Biochemist: The target is a phosphohistidine phosphatase from Ferrimonas: MRLIVLRHAKSSWNDATLADWHRPLSPRGVRTLPKITDQLTRWRVVPDRILSSDAVRTRLTTCAISDAFEDVEVSFKPSLYLASEAQILAMMARKFCAGQTQIWVGHNPGMHRVVEHLGGIELEKFTTGSMAMMKVNGDLELTSELRLWSPKGGEQRLG

The starting design is a 77-residue minibinder: MSVKEVAEELLKKLEEMGIEEFIRTYIKRVGDLTSQSPEFFKILKAMYKGYKAYVETGSDEKAKELLKKLLEKIASQ

A model of the two together, with the target as the first chain:
Amino acid sequence: MRLIVLRHAKSSWNDATLADWHRPLSPRGVRTLPKITDQLTRWRVVPDRILSSDAVRTRLTTCAISDAFEDVEVSFKPSLYLASEAQILAMMARKFCAGQTQIWVGHNPGMHRVVEHLGGIELEKFTTGSMAMMKVNGDLELTSELRLWSPKGGEQRLG
Amino acid sequence: MSVKEVAEELLKKLEEMGIEEFIRTYIKRVGDLTSQSPEFFKILKAMYKGYKAYVETGSDEKAKELLKKLLEKIASQ
């Protein structure tokens, strides 16, 4: 299975009265969405499914991605909202489908930890809008190199 | 409820509040509908385009006008 782990685009902190779940994307976050979709195109990603947290910021990030792909199945999962590494990995194992390409949209620190776990690496950071792309088998073991990208830094060279 | 009926309901609600509040209030319902039936993607995409317009122009009125047009098109099928 090809797997893309995506941390949602930059959120807004302009309204301190909003519950965390309700925080939308910032202007900078909205401006980075085309960079995310452009990079998915450069990686030749054709997603079959997007599995996203149900927060406003992850829904908005997911909408921008799904707007670029007409035949993608999108699911919003409350269980991905601020989910831990262990919770995300358990869901990935249950949703595993050989031959499928899946994009998972969520939050830190869970997404950062999942990328470290699946890649067998340490990452200094996994910033808003960052993506990791890899292939995994049914035991979620890495079967390709891990590729990392961020809106500011572009594709990161490993090794 | 059909995609048309949801679009019509959202058109009424859009007149009652600003674009940011509208997105926060209704994006969950539309997102959940989209997870159950892909036909609701049209509405979810329209909501995103309205929010993007608001962020880009700084105008609640321009964003709501765009979103209104998109929802009316969906409702008219």
């Amino acid at each position: 299975m090809r797997l893309i782990v995506l941390r949602h685009a930059k959120s807004s902190w302009n309204d301190a009265t909003l519950a965390d779940w309700h925080r939308p994307l910032s202007p900078r976050g909205v401006r980075t969405l085309p960079k995310i979709t452009d990079q998915l195109t450069r990686w030749r990603v054709v997603p079959d499914r997007i599995l996203s947290s149900d927060a406003v910021r992850t829904r908005l990030t997911t909408c921008a991605i799904s707007d670029a792909f007409e035949d993608v199945e999108v699911s919003f999962k409350p269980s991905l909202y601020l989910a831990s590494e262990a919770q995300i990995l358990a869901m990935m194992a249950r949703k595993f489908c050989a031959g499928q390409t899946q994009i998972w949209v969520g939050h830190n620190p869970g997404m950062h930890r999942v990328v470290e776990h699946l890649g067998g690496i340490e990452l200094e950071k996994f910033t808003t809008g960052s993506m990791a792309m890899m292939k995994v088998n049914g035991d979620l073991e890495l079967t390709s190199e891990l590729r990392l990208w961020s809106p500011k830094g572009g594709e990161q060279r490993l090794g | 409820m059909s995609v048309k009926e949801v679009a019509e309901e959202l058109l009424k609600k859009l007149e009652e509040m600003g674009i940011e509040e509208f997105i926060r209030t209704y994006i969950k319902r539309v997102g959940d509908l989209t997870s159950q039936s892909p036909e609701f993607f049209k509405i979810l995409k329209a909501m995103y385009k309205g929010y993007k317009a608001y962020v880009e122009t700084g105008s609640d009125e321009k964003a709501k006008e765009l979103l209104k047009k998109l929802l009316e098109k969906i409702a008219s099928q």

Where do they meet?

Structural biologist: The binder's second and third helices cover a mostly helical surface around target Arg59, Leu60 and Cys63, reaching Trp21 and a strand carrying Val74 and Phe76. All structures and binding effects here are computed, not measured. Each round edits the best design so far, the baseline.

Biochemist: Round one changes binder Arg24 to Tyr, Ser35 to Phe and Tyr48 to Met. Arg24 touches target Leu18 and His22, Ser35 hydrogen-bonds to the strand, and Tyr48 rests on target Leu33, Cys63 and Ala64. Is binding likely improved, impaired or maintained?

Structural biologist: Likely impaired, severely. No reliable binding arrangement emerges. Losing the serine's hydroxyl or the tyrosine's ring could matter, but the effects cannot be separated.

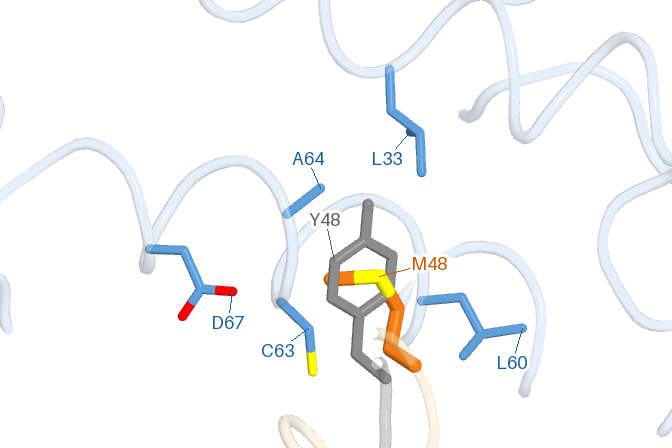
Binder Tyr48 to Met is shown with the old side chain gray, the new one orange, and target residues including Leu33, Cys63 and Ala64 blue. Each close-up shows one of several predicted models, with close polar atoms joined by dashes; the description keeps to bonds found in a majority of the models.

Biochemist: Next come binder Ser37 to Asp, in a loop without stable contacts, and Phe41 to Lys, where the ring meets target Ser66 and Val74. Is that a predicted improvement?

Structural biologist: No, a step backward. Asp37 stays unengaged, while Lys41 hydrogen-bonds to target Ser66 and the backbone of Glu70 and Val72. Those bonds may not repay the lost aromatic packing.

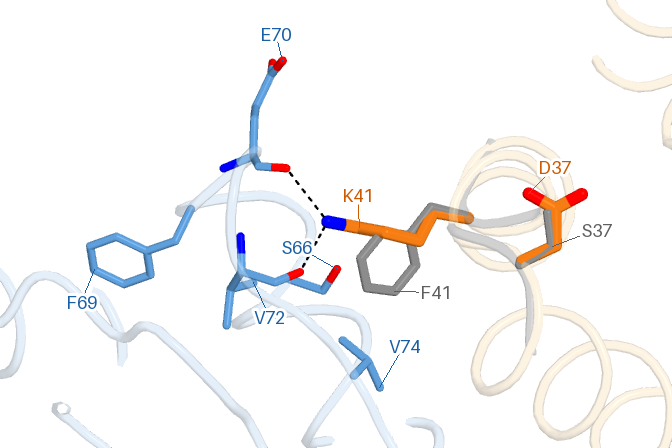
Binder Phe41 to Lys and Ser37 to Asp appear with target Ser66, Glu70, Val72 and Val74.

Biochemist: Binder Gly31 grazes target Arg59 and Phe76. Does Gly31 to Val strengthen binding?

Structural biologist: No, predicted binding weakens. Valine reaches target Trp21, Val56 and Arg59, but the binder shifts and its Arg24 loses its packing. The branched side chain may be too bulky here.

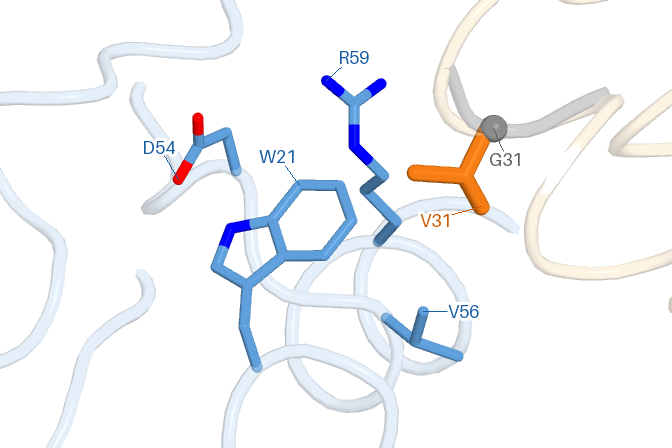
Binder Gly31 to Val appears near target Trp21, Val56 and Arg59, with the old binder overlaid on the new pose.

Biochemist: Binder Ile23 only brushes target Leu60. What does Ile23 to Asn do to affinity?

Structural biologist: Nothing meaningful; predicted affinity holds steady. Asn23 has no lasting contact, and the binder shifts, trading some contacts for others. The position seems peripheral, and the baseline stays.

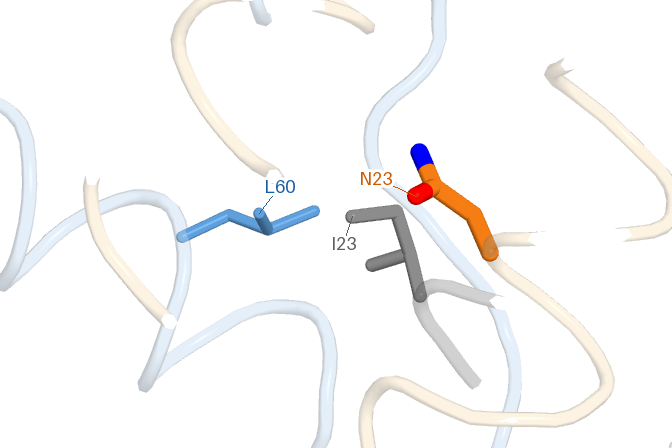
Binder Ile23 to Asn is shown beside target Leu60.

Biochemist: Now take binder Lys28 to Glu, Tyr51 to Met and Val55 to Tyr. Lys28 touches target Trp21 and Arg59 and forms a salt bridge with Asp54. Tyr51 contacts target Pro24, Leu25 and Leu60, and Val55 meets target Pro27 and Val30. Is this an upgrade?

Structural biologist: No, a large predicted downgrade, with no dependable placement. Glutamate might repel target Asp54, though either other edit could also be responsible.

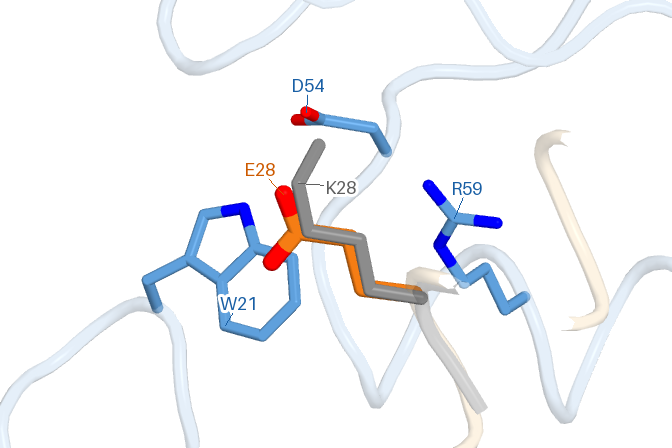
Binder Lys28 to Glu is overlaid on the earlier pose, beside target Trp21, Asp54 and Arg59.

Biochemist: Binder Arg24 lies against target Leu18 and His22, and binder Leu44 against target Cys63 and Phe76. Do Arg24 to Ser and Leu44 to Thr improve, impair or maintain binding?

Structural biologist: They likely impair it. Ser24 keeps only target Leu18, and Thr44 only target Cys63. The shorter side chains probably cover too little surface.

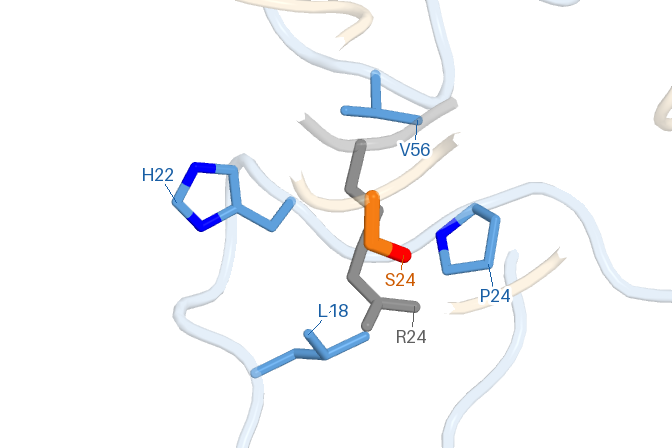
Binder Arg24 to Ser appears with target Leu18 and His22.

Biochemist: Binder Lys28 pairs with target Asp54 near Arg59, and binder Ser35 bonds to the backbone of target Val74 and Phe76. Are Lys28 to Pro and Ser35 to Asn predicted to improve on the baseline?

Structural biologist: Yes, an improvement, and both carry forward. Pro28 keeps the contacts with target Trp21 and Arg59, while Asn35 lies against target Ser75 and Phe76 and bonds to the latter's backbone. Added strand packing may help, as may removing a positive charge near Arg59, despite the lost salt bridge.

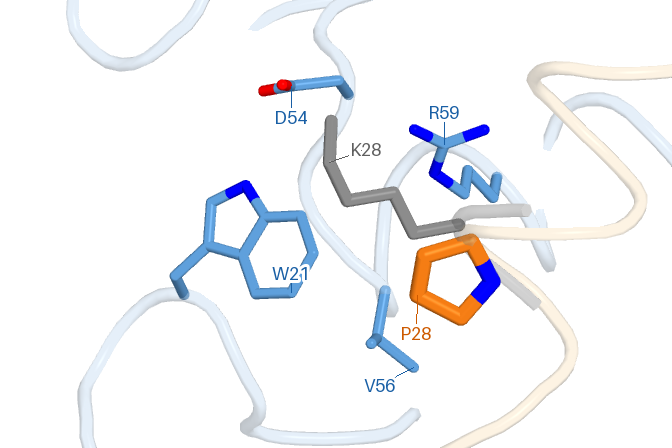
Binder Lys28 to Pro is shown with target Trp21, Asp54 and Arg59.

Biochemist: Consider binder Arg24 to Tyr, beside target Leu18 and His22, with binder Leu44 to Ala and Tyr48 to Met, both against target Cys63. Do they strengthen binding?

Structural biologist: No, predicted binding is far weaker, and the binder cannot be placed with confidence. Trimming two central side chains plausibly undermines the hydrophobic face, although no edit is isolated.

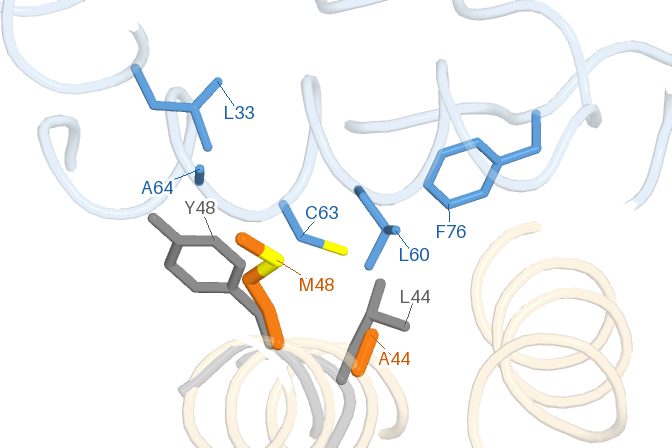
Binder Tyr48 to Met and Leu44 to Ala appear with target Leu33, Cys63 and Phe76.

Biochemist: Binder Pro28 touches target Trp21 and Arg59, while binder Ala7 and Lys42 have no regular target partners. What do Ala7 to Val, Pro28 to Lys and Lys42 to Glu do to affinity?

Structural biologist: They lower predicted affinity. The restored lysine touches only target Trp21, without its former salt bridge, and binder Asn35 loses target Ser75. Proline may fit better, but the other edits cloud that inference.

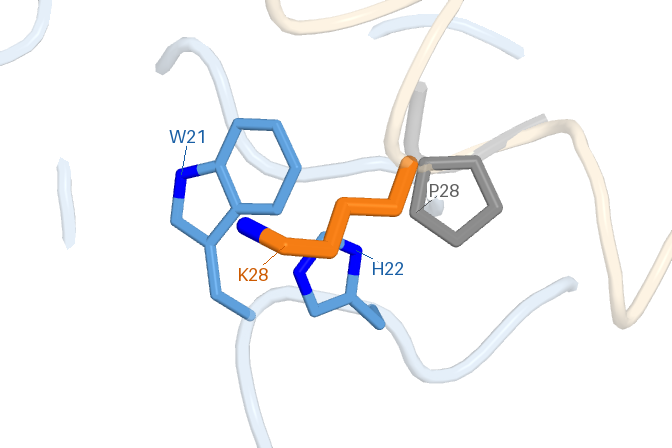
Binder Pro28 to Lys appears near target Trp21 and His22, with the old binder overlaid on the new pose.

Biochemist: Binder Asp32 forms a salt bridge with target Arg59, and binder Leu44 and Tyr48 cover target Cys63. Are Asp32 to Pro, Leu44 to Gln and Tyr48 to Asn an upgrade?

Structural biologist: No, a steep predicted downgrade, with no convincing complex. Polar amides probably suit that hydrophobic patch poorly, and proline removes the charge and may distort the helix.

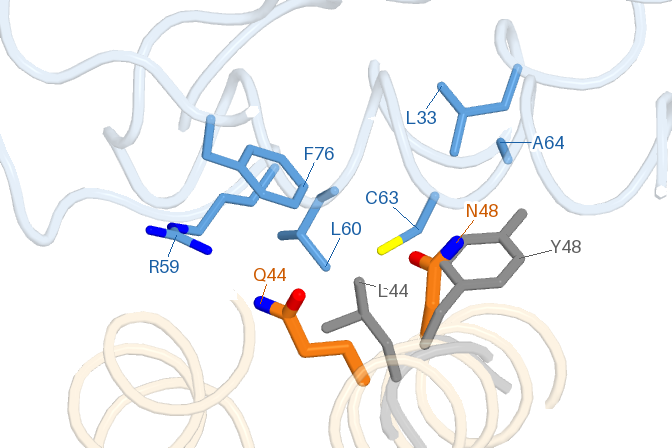
Binder Tyr48 to Asn and Leu44 to Gln are shown with target Leu33, Cys63 and Phe76.

Biochemist: Binder Ile27 meets target Arg59 and Leu60, binder Phe41 meets target Ser66 and Val74, and binder Tyr48 covers target Leu33, Cys63 and Ala64. Are Ile27 to Met, Phe41 to Leu and Tyr48 to Arg a predicted improvement?

Structural biologist: No, a long step backward. Met27 keeps both partners, but Leu41 loses target Ser66. Arg48 gains target Leu60 and a salt bridge to Asp67 while losing Leu33. The charge pair apparently cannot make up for two aromatic rings.

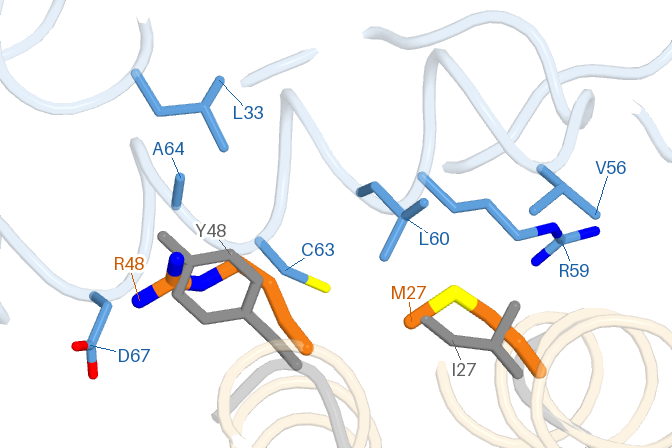
Binder Tyr48 to Arg and Ile27 to Met appear with target Leu33, Arg59, Leu60 and Asp67.

Biochemist: Next are binder Asp32 to Val, Leu44 to Ile and Val55 to Gln. The originals respectively contact target Arg59, Cys63 with Phe76, and Pro27 with Val30. Does binding strengthen?

Structural biologist: No, it is predicted to weaken greatly, leaving the binder's position uncertain. The lost salt bridge, altered branching and a polar group on a nonpolar patch are all possible causes.

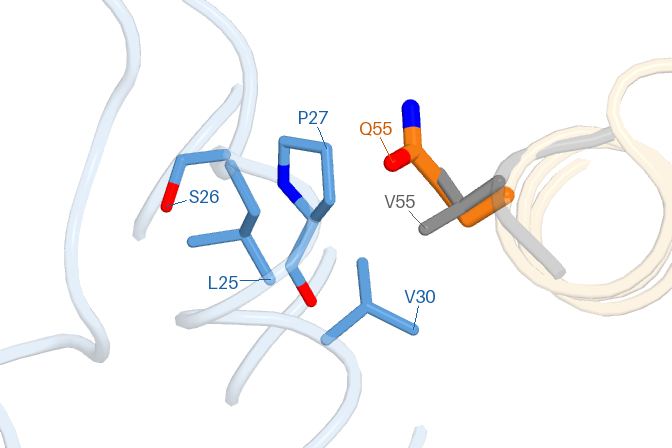
Binder Val55 to Gln is shown near target Pro27 and Val30.

Biochemist: Binder Thr25 has no stable contact, and Gly31 skims target Arg59 and Phe76. Binder Tyr51 touches target Pro24, Val30 and Leu60 and bonds to Leu25's backbone. What do Thr25 to Ile, Gly31 to Ala and Tyr51 to Thr do to affinity?

Structural biologist: Predicted affinity holds steady, so the baseline stays. The new side chains make little contact, but the binder shifts and its Asp32 reaches target Trp21 and His22. Those gains may offset the tyrosine's lost contacts.

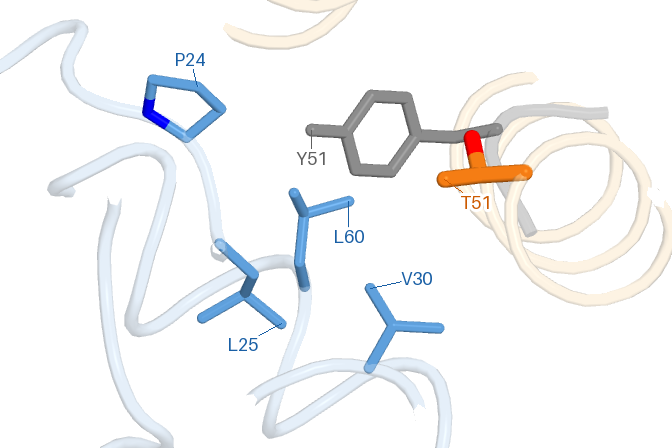
Binder Tyr51 to Thr appears with target Pro24, Leu25, Val30 and Leu60.

Biochemist: Binder Ile23 brushes target Leu60, and binder Lys45 pairs with target Asp67. Are Ile23 to Ala and Lys45 to Arg an upgrade?

Structural biologist: No, a predicted downgrade. Ala23 is unengaged, while Arg45 keeps the salt bridge and adds target Cys63. The binder moves, gaining and losing contacts that don't clearly explain the result.

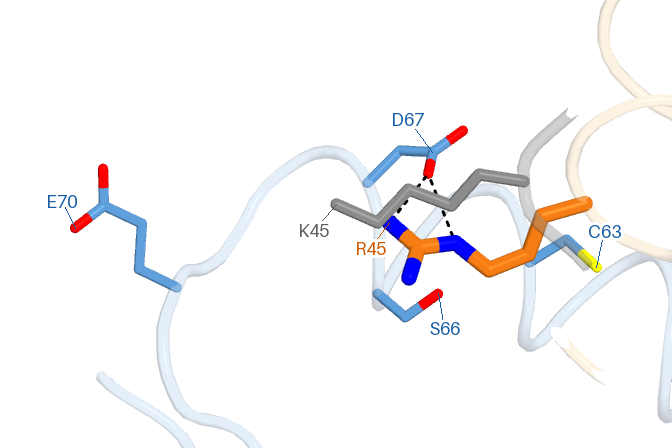
Binder Lys45 to Arg is shown with target Cys63 and Asp67.

Biochemist: Binder Pro28 rests on target Trp21 and Arg59, binder Asp32 pairs with that arginine, and binder Leu44 touches target Cys63 and Phe76. Do Pro28 to Asp, Asp32 to Ser and Leu44 to Phe improve, impair or maintain binding?

Structural biologist: They likely impair it badly. Asp28 bonds to target His22 and Phe44 meets target Arg59 and Cys63, but Ser32 cannot keep the salt bridge. Binder Asn35 also loses its bond to the strand. These losses probably outweigh the gains.

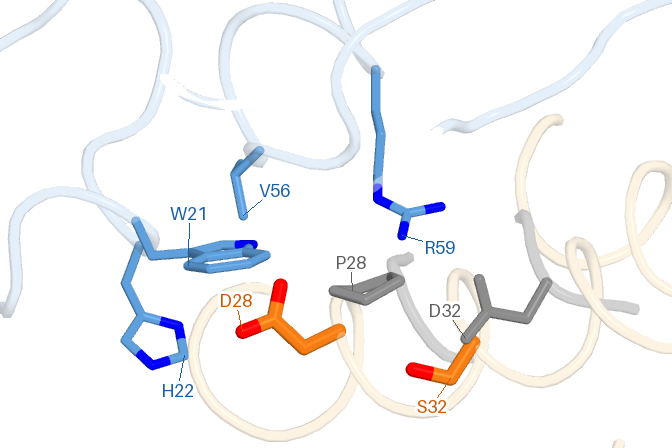
Binder Pro28 to Asp and Asp32 to Ser appear with target Trp21, His22 and Arg59.

Biochemist: Binder Asn35 lies against target Ser75 and Phe76, bonding to the latter's backbone. Is Asn35 to Ser alone a predicted improvement?

Structural biologist: No, a large step backward. Serine keeps the hydrogen bond but loses the packing. This isolates asparagine's value in this baseline and suggests it contributed substantially in round seven.

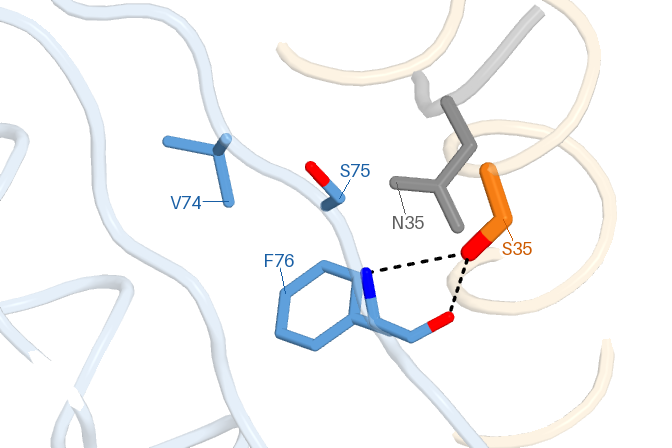
Binder Asn35 to Ser is shown beside target Val74, Ser75 and Phe76.

Biochemist: Binder Gly31 lightly touches target Arg59 and Phe76, while binder Thr34 and Phe40 lack steady contacts. Do Gly31 to Ala, Thr34 to Gln and Phe40 to Met strengthen binding?

Structural biologist: Yes, predicted binding strengthens, and all three join the baseline. Ala31 meets target Arg59, Gln34 bonds to that arginine and touches target Phe76, and Met40 stays unengaged. The binder shifts, bonding its Asp32 to target His22 and its Asn35 to target Arg59. Fuller engagement of the arginine may explain the gain, but no single edit can be credited.

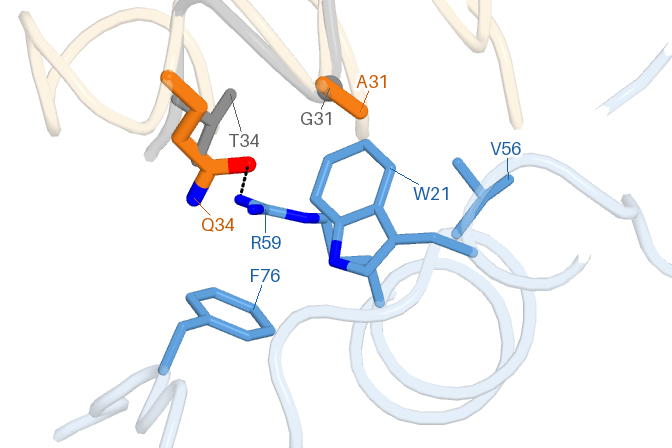
Binder Gly31 to Ala and Thr34 to Gln appear near target Trp21, Arg59 and Phe76, with the old binder overlaid on the new pose.

Biochemist: Binder Tyr51 now touches target Val30 and bonds to Leu25's backbone. Is Tyr51 to Gln an upgrade?

Structural biologist: Yes, a predicted upgrade, and it is kept. Gln51 retains target Val30 without the backbone bond, and binder Asn35 gains target Trp21. A slimmer side chain may let the binder settle better, though the contacts leave the reason uncertain.

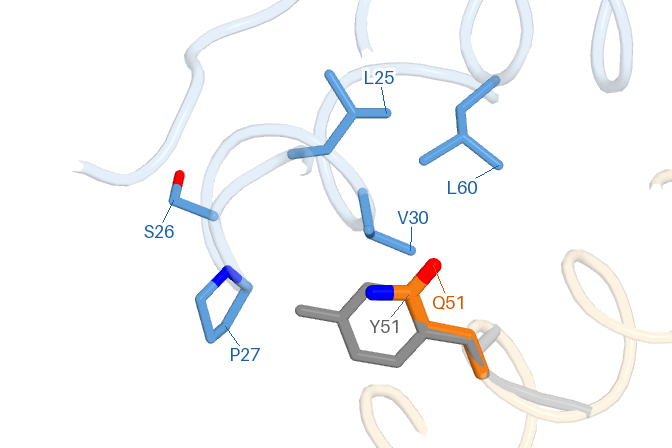
Binder Tyr51 to Gln is shown with target Leu25 and Val30.

Biochemist: Which design is best overall?

Structural biologist: That one, which is predicted to bind far better than the start, with a confidently modelled interface. It carries Lys28 to Pro, Gly31 to Ala, Thr34 to Gln, Ser35 to Asn, Phe40 to Met and Tyr51 to Gln.

Its sequence is: MSVKEVAEELLKKLEEMGIEEFIRTYIPRVADLQNQSPEMFKILKAMYKGQKAYVETGSDEKAKELLKKLLEKIASQ

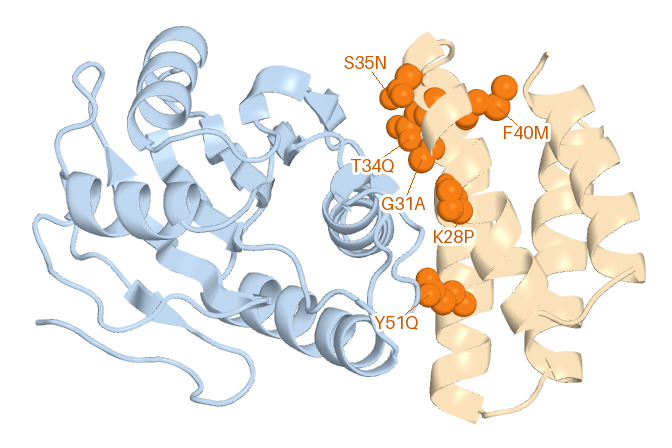
The whole final complex shows the target pale blue and the binder pale orange, with side chains that differ from the start as orange spheres.

Biochemist: What does this target want from a binder?

Structural biologist: The predictions favor a hydrophobic face on the binder's third helix. Aromatic Phe41 and Tyr48 and aliphatic Leu44 surround target Cys63, while binder Val55 covers target Pro27 and Val30. Alongside, binder Lys45 bonds to target Ser66, and binder Lys49 pairs with target Asp67.

On the second helix, they favor binder Ile27 against target Leu60, compact Pro28 and hydrogen-bonding Asp32 at target His22, and small Ala31 with the neutral amides Gln34 and Asn35 around target Arg59. Single edits support asparagine over serine at binder position 35 and glutamine over tyrosine at 51.

They disfavor valine at binder position 31, and every variant replacing binder Asp32, Phe41, Leu44, Tyr48 or Val55 fares worse, though always with accompanying edits. Above all, the predictions favor keeping the central hydrophobic packing over trading it for extra hydrogen bonds or salt bridges.